Substitutions in a nanobody against a Bythopirellula Hpt domain

The nanobody covered a mostly helical surface of an Hpt domain protein from Bythopirellula, where nonpolar side chains lay among charged and polar ones. All structures and binding effects here were computed, and none was measured.

Target sequence: MKSTYEASSVKQQHRTDMPDYDLNAALERLGGSRELLRDMIGFYLEDYTILLDRIEDAAEAGDPISLARSAHSLKGLASNFDATEVIEASDATTLAARKSVGLMPEKEIAALSHAASELAEHLQAELDDGEISE

Starting nanobody: QVQLVESGGGLVQAGGSLRLSCAASGFTSDINFMAWYRQAPGKEREWVAAIMWASGSTKYADSVKGRFTISRDNAKNTVYLQMNSLKPEDTAVYYCYVFGDGPYWGQGTQVTVSA

Predicted starting complex, target first:
Amino acid sequence: MKSTYEASSVKQQHRTDMPDYDLNAALERLGGSRELLRDMIGFYLEDYTILLDRIEDAAEAGDPISLARSAHSLKGLASNFDATEVIEASDATTLAARKSVGLMPEKEIAALSHAASELAEHLQAELDDGEISE
Amino acid sequence: QVQLVESGGGLVQAGGSLRLSCAASGFTSDINFMAWYRQAPGKEREWVAAIMWASGSTKYADSVKGRFTISRDNAKNTVYLQMNSLKPEDTAVYYCYVFGDGPYWGQGTQVTVSA
Repeated sequence: MKSTYEASSVKQQHRTDMPDYDLNAALERLGGSRELLRDMIGFYLEDYTILLDRIEDAAEAGDPISLARSAHSLKGLASNFDATEVIEASDATTLAARKSVGLMPEKEIAALSHAASELAEHLQAELDDGEISE
Repeated sequence: QVQLVESGGGLVQAGGSLRLSCAASGFTSDINFMAWYRQAPGKEREWVAAIMWASGSTKYADSVKGRFTISRDNAKNTVYLQMNSLKPEDTAVYYCYVFGDGPYWGQGTQVTVSA
């Protein structure tokens, strides 16, 4: 009964204590609108790569003001879902950018990129679950 | 304190237009996004349109796509909703919503569309 156990594991993944985000809380903040929640997930999936590209471009240009601004914007997207790892990595990147004196915070940027991509995978899976996409 | 000042609601005949405004003030952090919701009597509140503050990206509910346009003035922290080709089913209280350091709701403005 491995497929039953895996199907139960998928259902229990919904109840796991630590996905890095909270869609129930997000839904409540959005006035119960599943349509807006779905569209906010879509905003994240579309925009996070744009913001990561801006972060990389700012780092290549040695522009800590643009770097901090773009990291802060990504925090805003992630805050819609209480995505703690992205929020914390964004804060670390923003702080490191503001303290930069010519060395861009590559470790913080890499951690942010990883966290943002992991959130994207999880949010895409939530859309594929079918409860939100309907 | 955080304040949302909504304006532009009223009574209009079907086919007409209205422009809603929502000015946000008193924020201690950057605005993440702004949105409009509406709630007709006896119905669930529904999302209408949203604009992401950083990217300027917009999204619309299917029921208003092509008729409503959300826009912003970043300098004034103000969002607008241009509502064209209004229909009686657009009758609702329209709420401004701002997400910044937390969620904030306006008090609502009545839009009534009559024949």

Numbering runs sequentially along each chain, with no antibody scheme. At the start, the binder's CDR2 lay over target F43, CDR1 touched M40 and G76, and CDR3 reached N80, while framework residues Y37 and W47 packed on target L36. Each trial was compared with the incumbent, the best design up to that point.

Trial 1. S57N replaced a CDR2 serine that packed against target F43. Predicted binding was essentially unchanged, and the starting design remained the incumbent. The variant could not be placed on the target with confidence, so the asparagine's contacts were unknown.

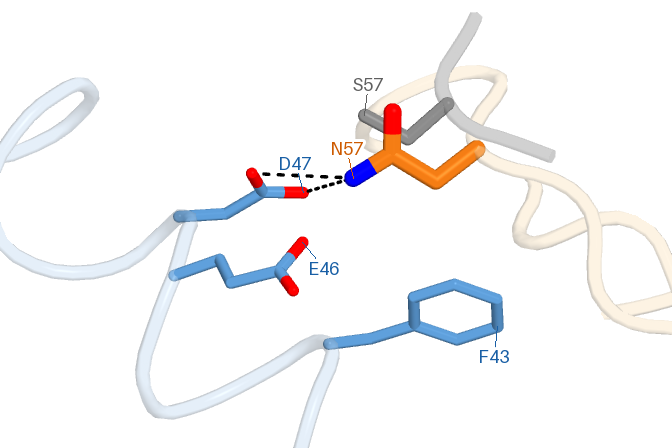
S57N near target F43, E46 and D47, with the old side chain in gray, the new one in orange and target residues in blue. These views use one predicted model apiece and draw its polar contacts as dashes; the description keeps to bonds found in a majority of the models.

Trial 2. F33W enlarged a CDR1 ring that rested on target M40. The calculation showed no real preference, and F33 stayed. The tryptophan kept M40 and also reached target L36, which suggested that this nonpolar patch had room for a larger ring but offered little reward for it.

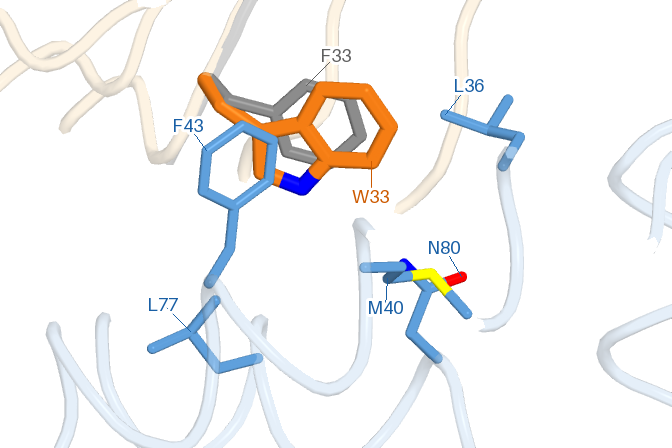
F33W near target L36, M40, F43, L77 and N80, with the old binder laid onto the new pose.

Trial 3. S55L in CDR2 came together with G100N and P103G in CDR3. S55 had hydrogen-bonded to target D47, while G100 and P103 had no lasting contact with the target. The result was a large predicted gain, and all three substitutions entered the incumbent. L55 packed against target D47, I50 and L51, and the new CDR3 residues still made no steady contact. Elsewhere, binder F33 picked up target L30, M52 picked up M40, and K59 picked up G42. Trading an exposed hydrogen bond for nonpolar packing was a plausible explanation, but this trial could not separate the three changes.

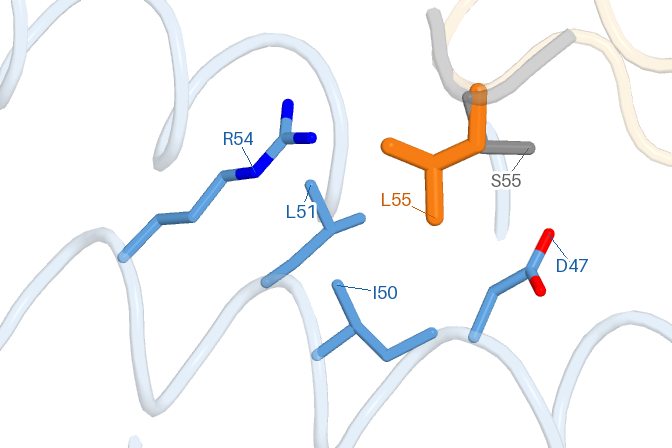
S55L beside target D47, I50, L51 and R54.

Trial 4. L55W put the largest aromatic side chain in place of the leucine lying on target D47, I50 and L51. This variant was predicted to bind far more weakly, so L55 was retained. The tryptophan kept I50 and L51 but exchanged D47 for R54. The contacts just gained by binder F33, M52 and K59 disappeared, although M52 now met target L77 and F99 met S79. The bulky ring probably shifted the binder into a poorer fit.

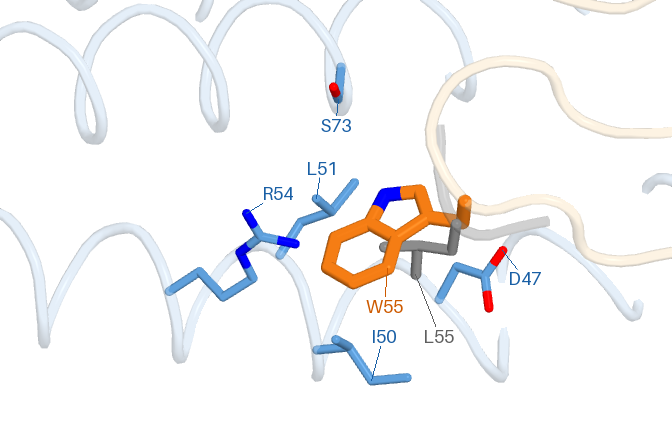
L55W among target D47, I50, L51, R54 and S73.

Trial 5. L55F tried a smaller ring at the same site over target D47, I50 and L51. The predicted effect was strongly negative, and the incumbent stood. No reliable pose emerged, so there were no contacts to interpret. With both rings faring badly, nonpolar character alone seemed insufficient here.

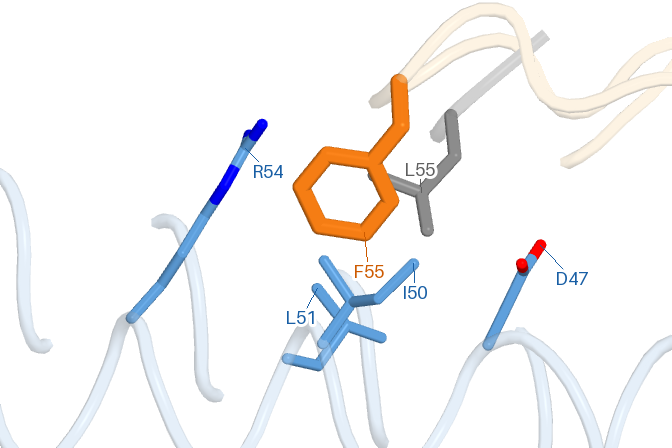
L55F beside target D47, I50, L51 and R54.

Trial 6. N100L changed a CDR3 residue that had no steady target contact. Predicted binding was improved, and L100 was carried forward. The leucine made no steady contact either, so the contacts did not explain the gain. An influence on the loop's own shape or packing was possible.

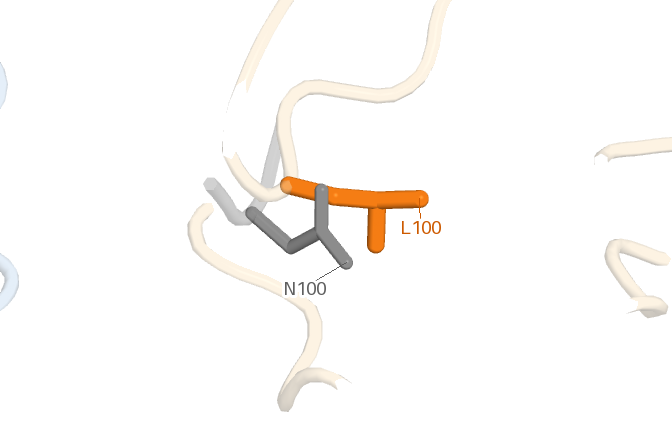
N100L, with no target residue close enough to be drawn.

Trial 7. G103P restored the original proline in CDR3, replacing a glycine with no consistent contact. The calculation strongly favored it, making this the new incumbent. P103 now packed on target R29, while framework Y37 gained packing on target L30 and W105 on G31. Proline restricts the backbone far more than glycine does, and may have held the loop in a shape suited to this edge of the site. It had lacked the R29 contact in the starting design, so that contact apparently depended on the other substitutions.

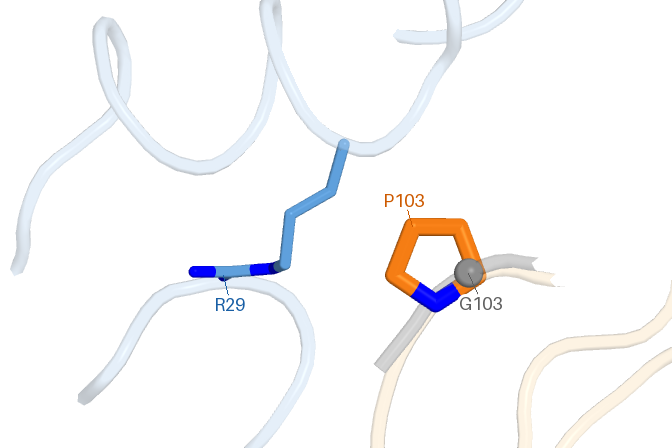
G103P next to target R29.

Trial 8. L55F was tried again, now with L100 and P103 present and the leucine still packed on target D47, I50 and L51. A large predicted loss followed, and the leucine stayed. This time the phenylalanine could be placed: it touched D47, L51 and R54 but missed I50. Binder A50 lost target F43, S57 lost a hydrogen bond it had acquired with D47, and K59 lost G42. A rigid, flat ring seemed to unsettle the rest of CDR2.

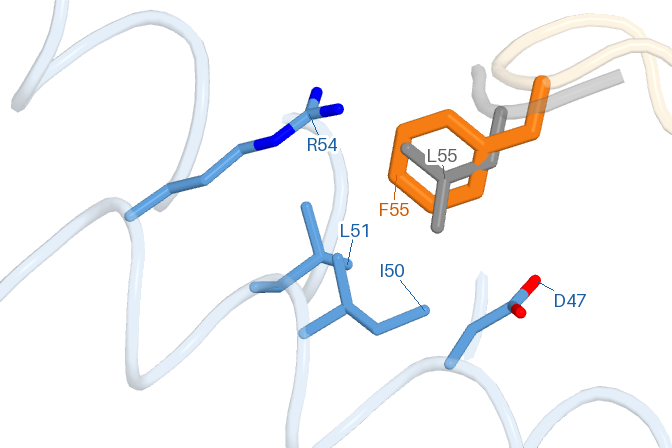
L55F in the updated binder, near target D47, I50, L51 and R54.

Trial 9. F33I, S57L and T58V put aliphatic side chains into CDR1 and CDR2. Binder F33 had been packing on target L30, M40 and N80, S57 had touched F43 and hydrogen-bonded to D47, and T58 had only grazed F43. Predicted binding was sharply reduced, and none of the three was kept. The pose was too uncertain to read. Losing the ring or the serine hydroxyl could have mattered, but neither was tested alone here.

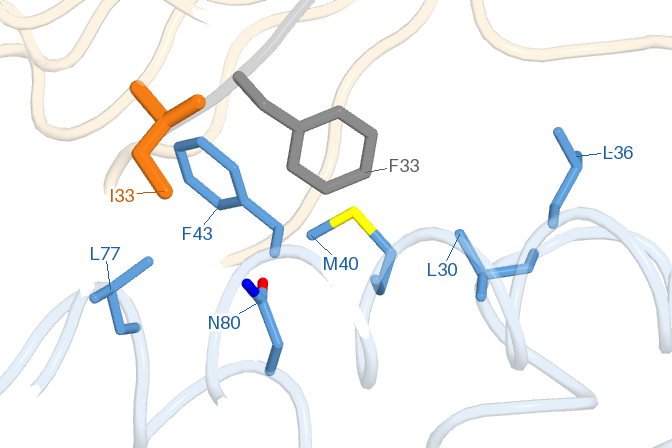
F33I among target L30, L36, M40, F43, L77 and N80.

Trial 10. D30E, F33L and L55G altered three contact residues. Binder D30 had hydrogen-bonded to target H72, F33 had rested on L30, M40 and N80, and L55 on D47, I50 and L51. The combination was heavily disfavored by the calculation and was dropped. It yielded no trustworthy pose. Shrinking two nonpolar side chains while lengthening a hydrogen-bonding one offered several possible causes, which could not be told apart.

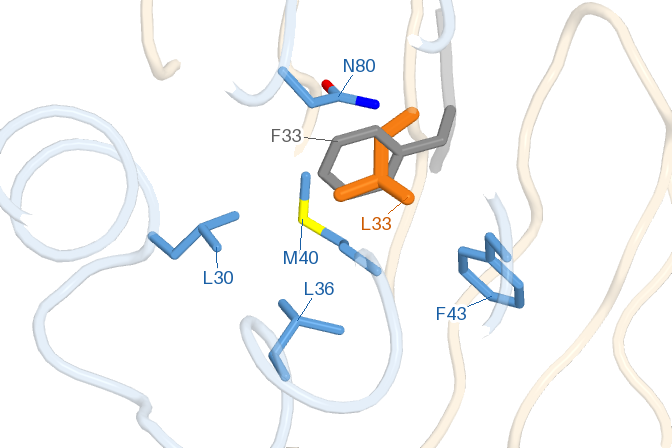
F33L near target L30, L36, M40, F43 and N80.

Trial 11. L55A cut the side chain covering target D47, I50 and L51 down to a methyl group. The predicted loss was large, leaving the incumbent in place. Alanine only brushed D47 and reached neither I50 nor L51. Binder N32 also lost its hydrogen bond to target N80, A50 lost F43, and K59 lost G42. This single substitution isolated the leucine's contribution: it appeared long enough to reach the nonpolar pair without the awkward fit of a ring.

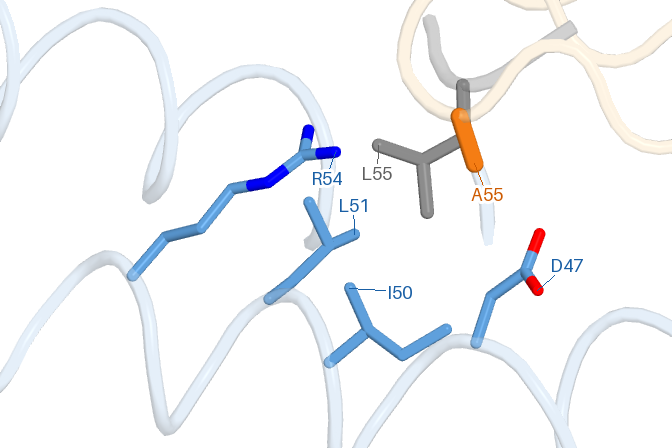
L55A facing target D47, I50, L51 and R54.

Trial 12. S57A removed the hydroxyl from the serine that packed on target F43 and hydrogen-bonded to D47. The variant was predicted to bind more weakly, and S57 remained. Alanine preserved the F43 contact, so the missing hydrogen bond was the likely cost. The neutral result for asparagine did not conflict with this, since it came before S57 had formed that bond.

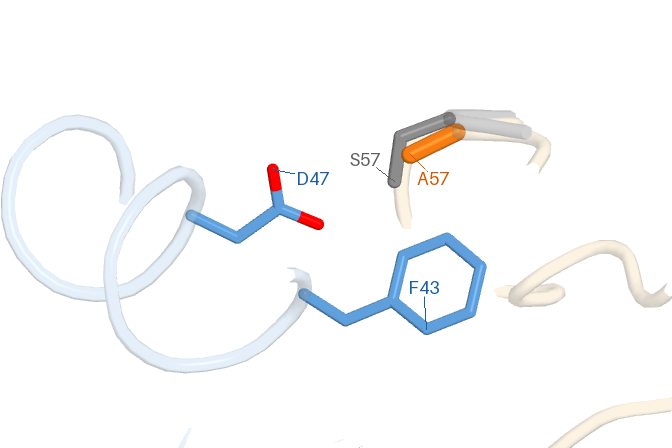
S57A near target F43 and D47.

Trial 13. F33Y added a hydroxyl to the ring lying against target L30, M40 and N80. The predicted effect was strongly negative, so phenylalanine was kept. Tyrosine touched the same residues, but binder A50 lost target F43 and W105 lost G31. Size alone was an unlikely cause, as tryptophan had been tolerated in the starting design. The hydroxyl may have been poorly accommodated in these largely nonpolar surroundings.

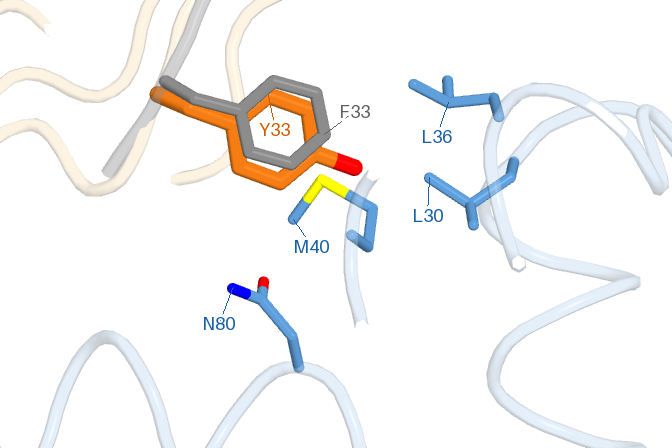
F33Y among target L30, L36, M40 and N80.

Trial 14. L55D, S57D and T58D introduced acidic side chains along CDR2. L55 had covered target D47, I50 and L51, S57 had contacted F43 and D47, and T58 had been just within reach of F43. Predicted binding was greatly reduced, and the incumbent was unchanged. No dependable pose was found. Repulsion from target E46 and D47 and the loss of leucine packing were both plausible, though the individual effects were unresolved.

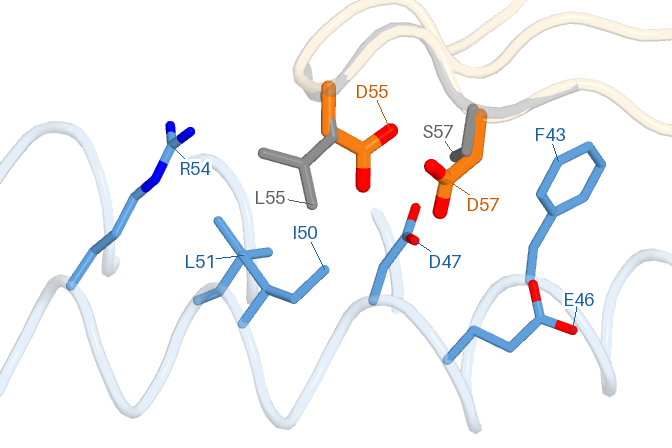
L55D and S57D near target F43, E46, D47, I50, L51 and R54, with the variant laid onto the earlier design's pose.

Trial 15. N32Y and F33Y in CDR1 were combined with T58N in CDR2. Binder N32 had packed on target G76 and hydrogen-bonded to its backbone and to N80. F33 had packed on L30, M40 and N80, and T58 had skimmed F43. The calculation strongly disfavored the set, and it was discarded. Y32 touched G76 and S79 but formed neither hydrogen bond, while Y33 and N58 kept their predecessors' contacts. Binder K59 lost target G42, and W105 lost G31. F33Y had already caused a large predicted loss alone, so the effects of the other two remained unclear.

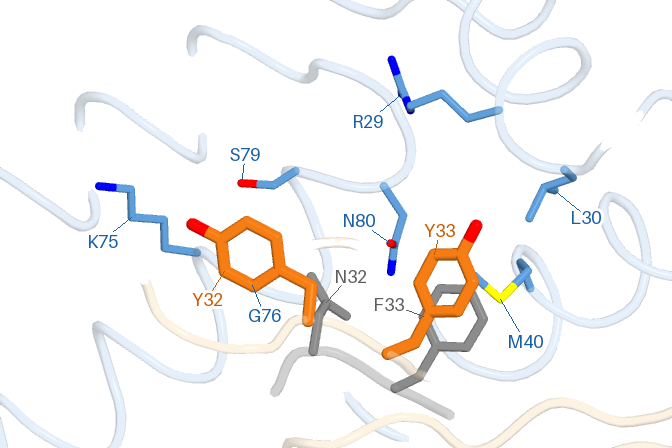
F33Y and N32Y near target R29, L30, M40, K75, G76, S79 and N80.

The best design was the incumbent from trial 7, which differed from the start only by S55L and G100L. It had a confidently modelled interface and was predicted to bind far more tightly than the starting nanobody.

Final nanobody: QVQLVESGGGLVQAGGSLRLSCAASGFTSDINFMAWYRQAPGKEREWVAAIMWALGSTKYADSVKGRFTISRDNAKNTVYLQMNSLKPEDTAVYYCYVFLDGPYWGQGTQVTVSA

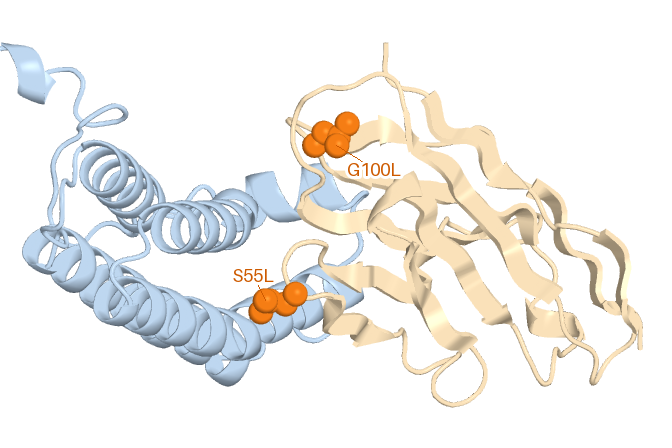
The final complex, with the target in pale blue, the binder in pale orange and the side chains that differ from the start as orange spheres.

For this target, the predictions favored a medium-sized aliphatic side chain, leucine, at binder position 55 to cover target I50 and L51. They favored phenylalanine at 33 against L30, M40 and N80, and serine at 57 to touch F43 while hydrogen-bonding to D47. In CDR3, they preferred proline to glycine at 103, beside target R29, and leucine to asparagine at 100, for reasons the contacts left open.

The modelled interface also included binder A50, M52 and K59 around target F43, a salt bridge from K59 to target E46, framework Y37 and W47 on target L30 and L36 respectively, and hydrogen bonds from D30 and N32 to target H72, G76 and N80. None of these positions was tested alone. The calculations argued against rings or very small side chains at 55, tyrosine at 33, removal of the hydroxyl at 57, and a cluster of acidic residues facing target E46 and D47.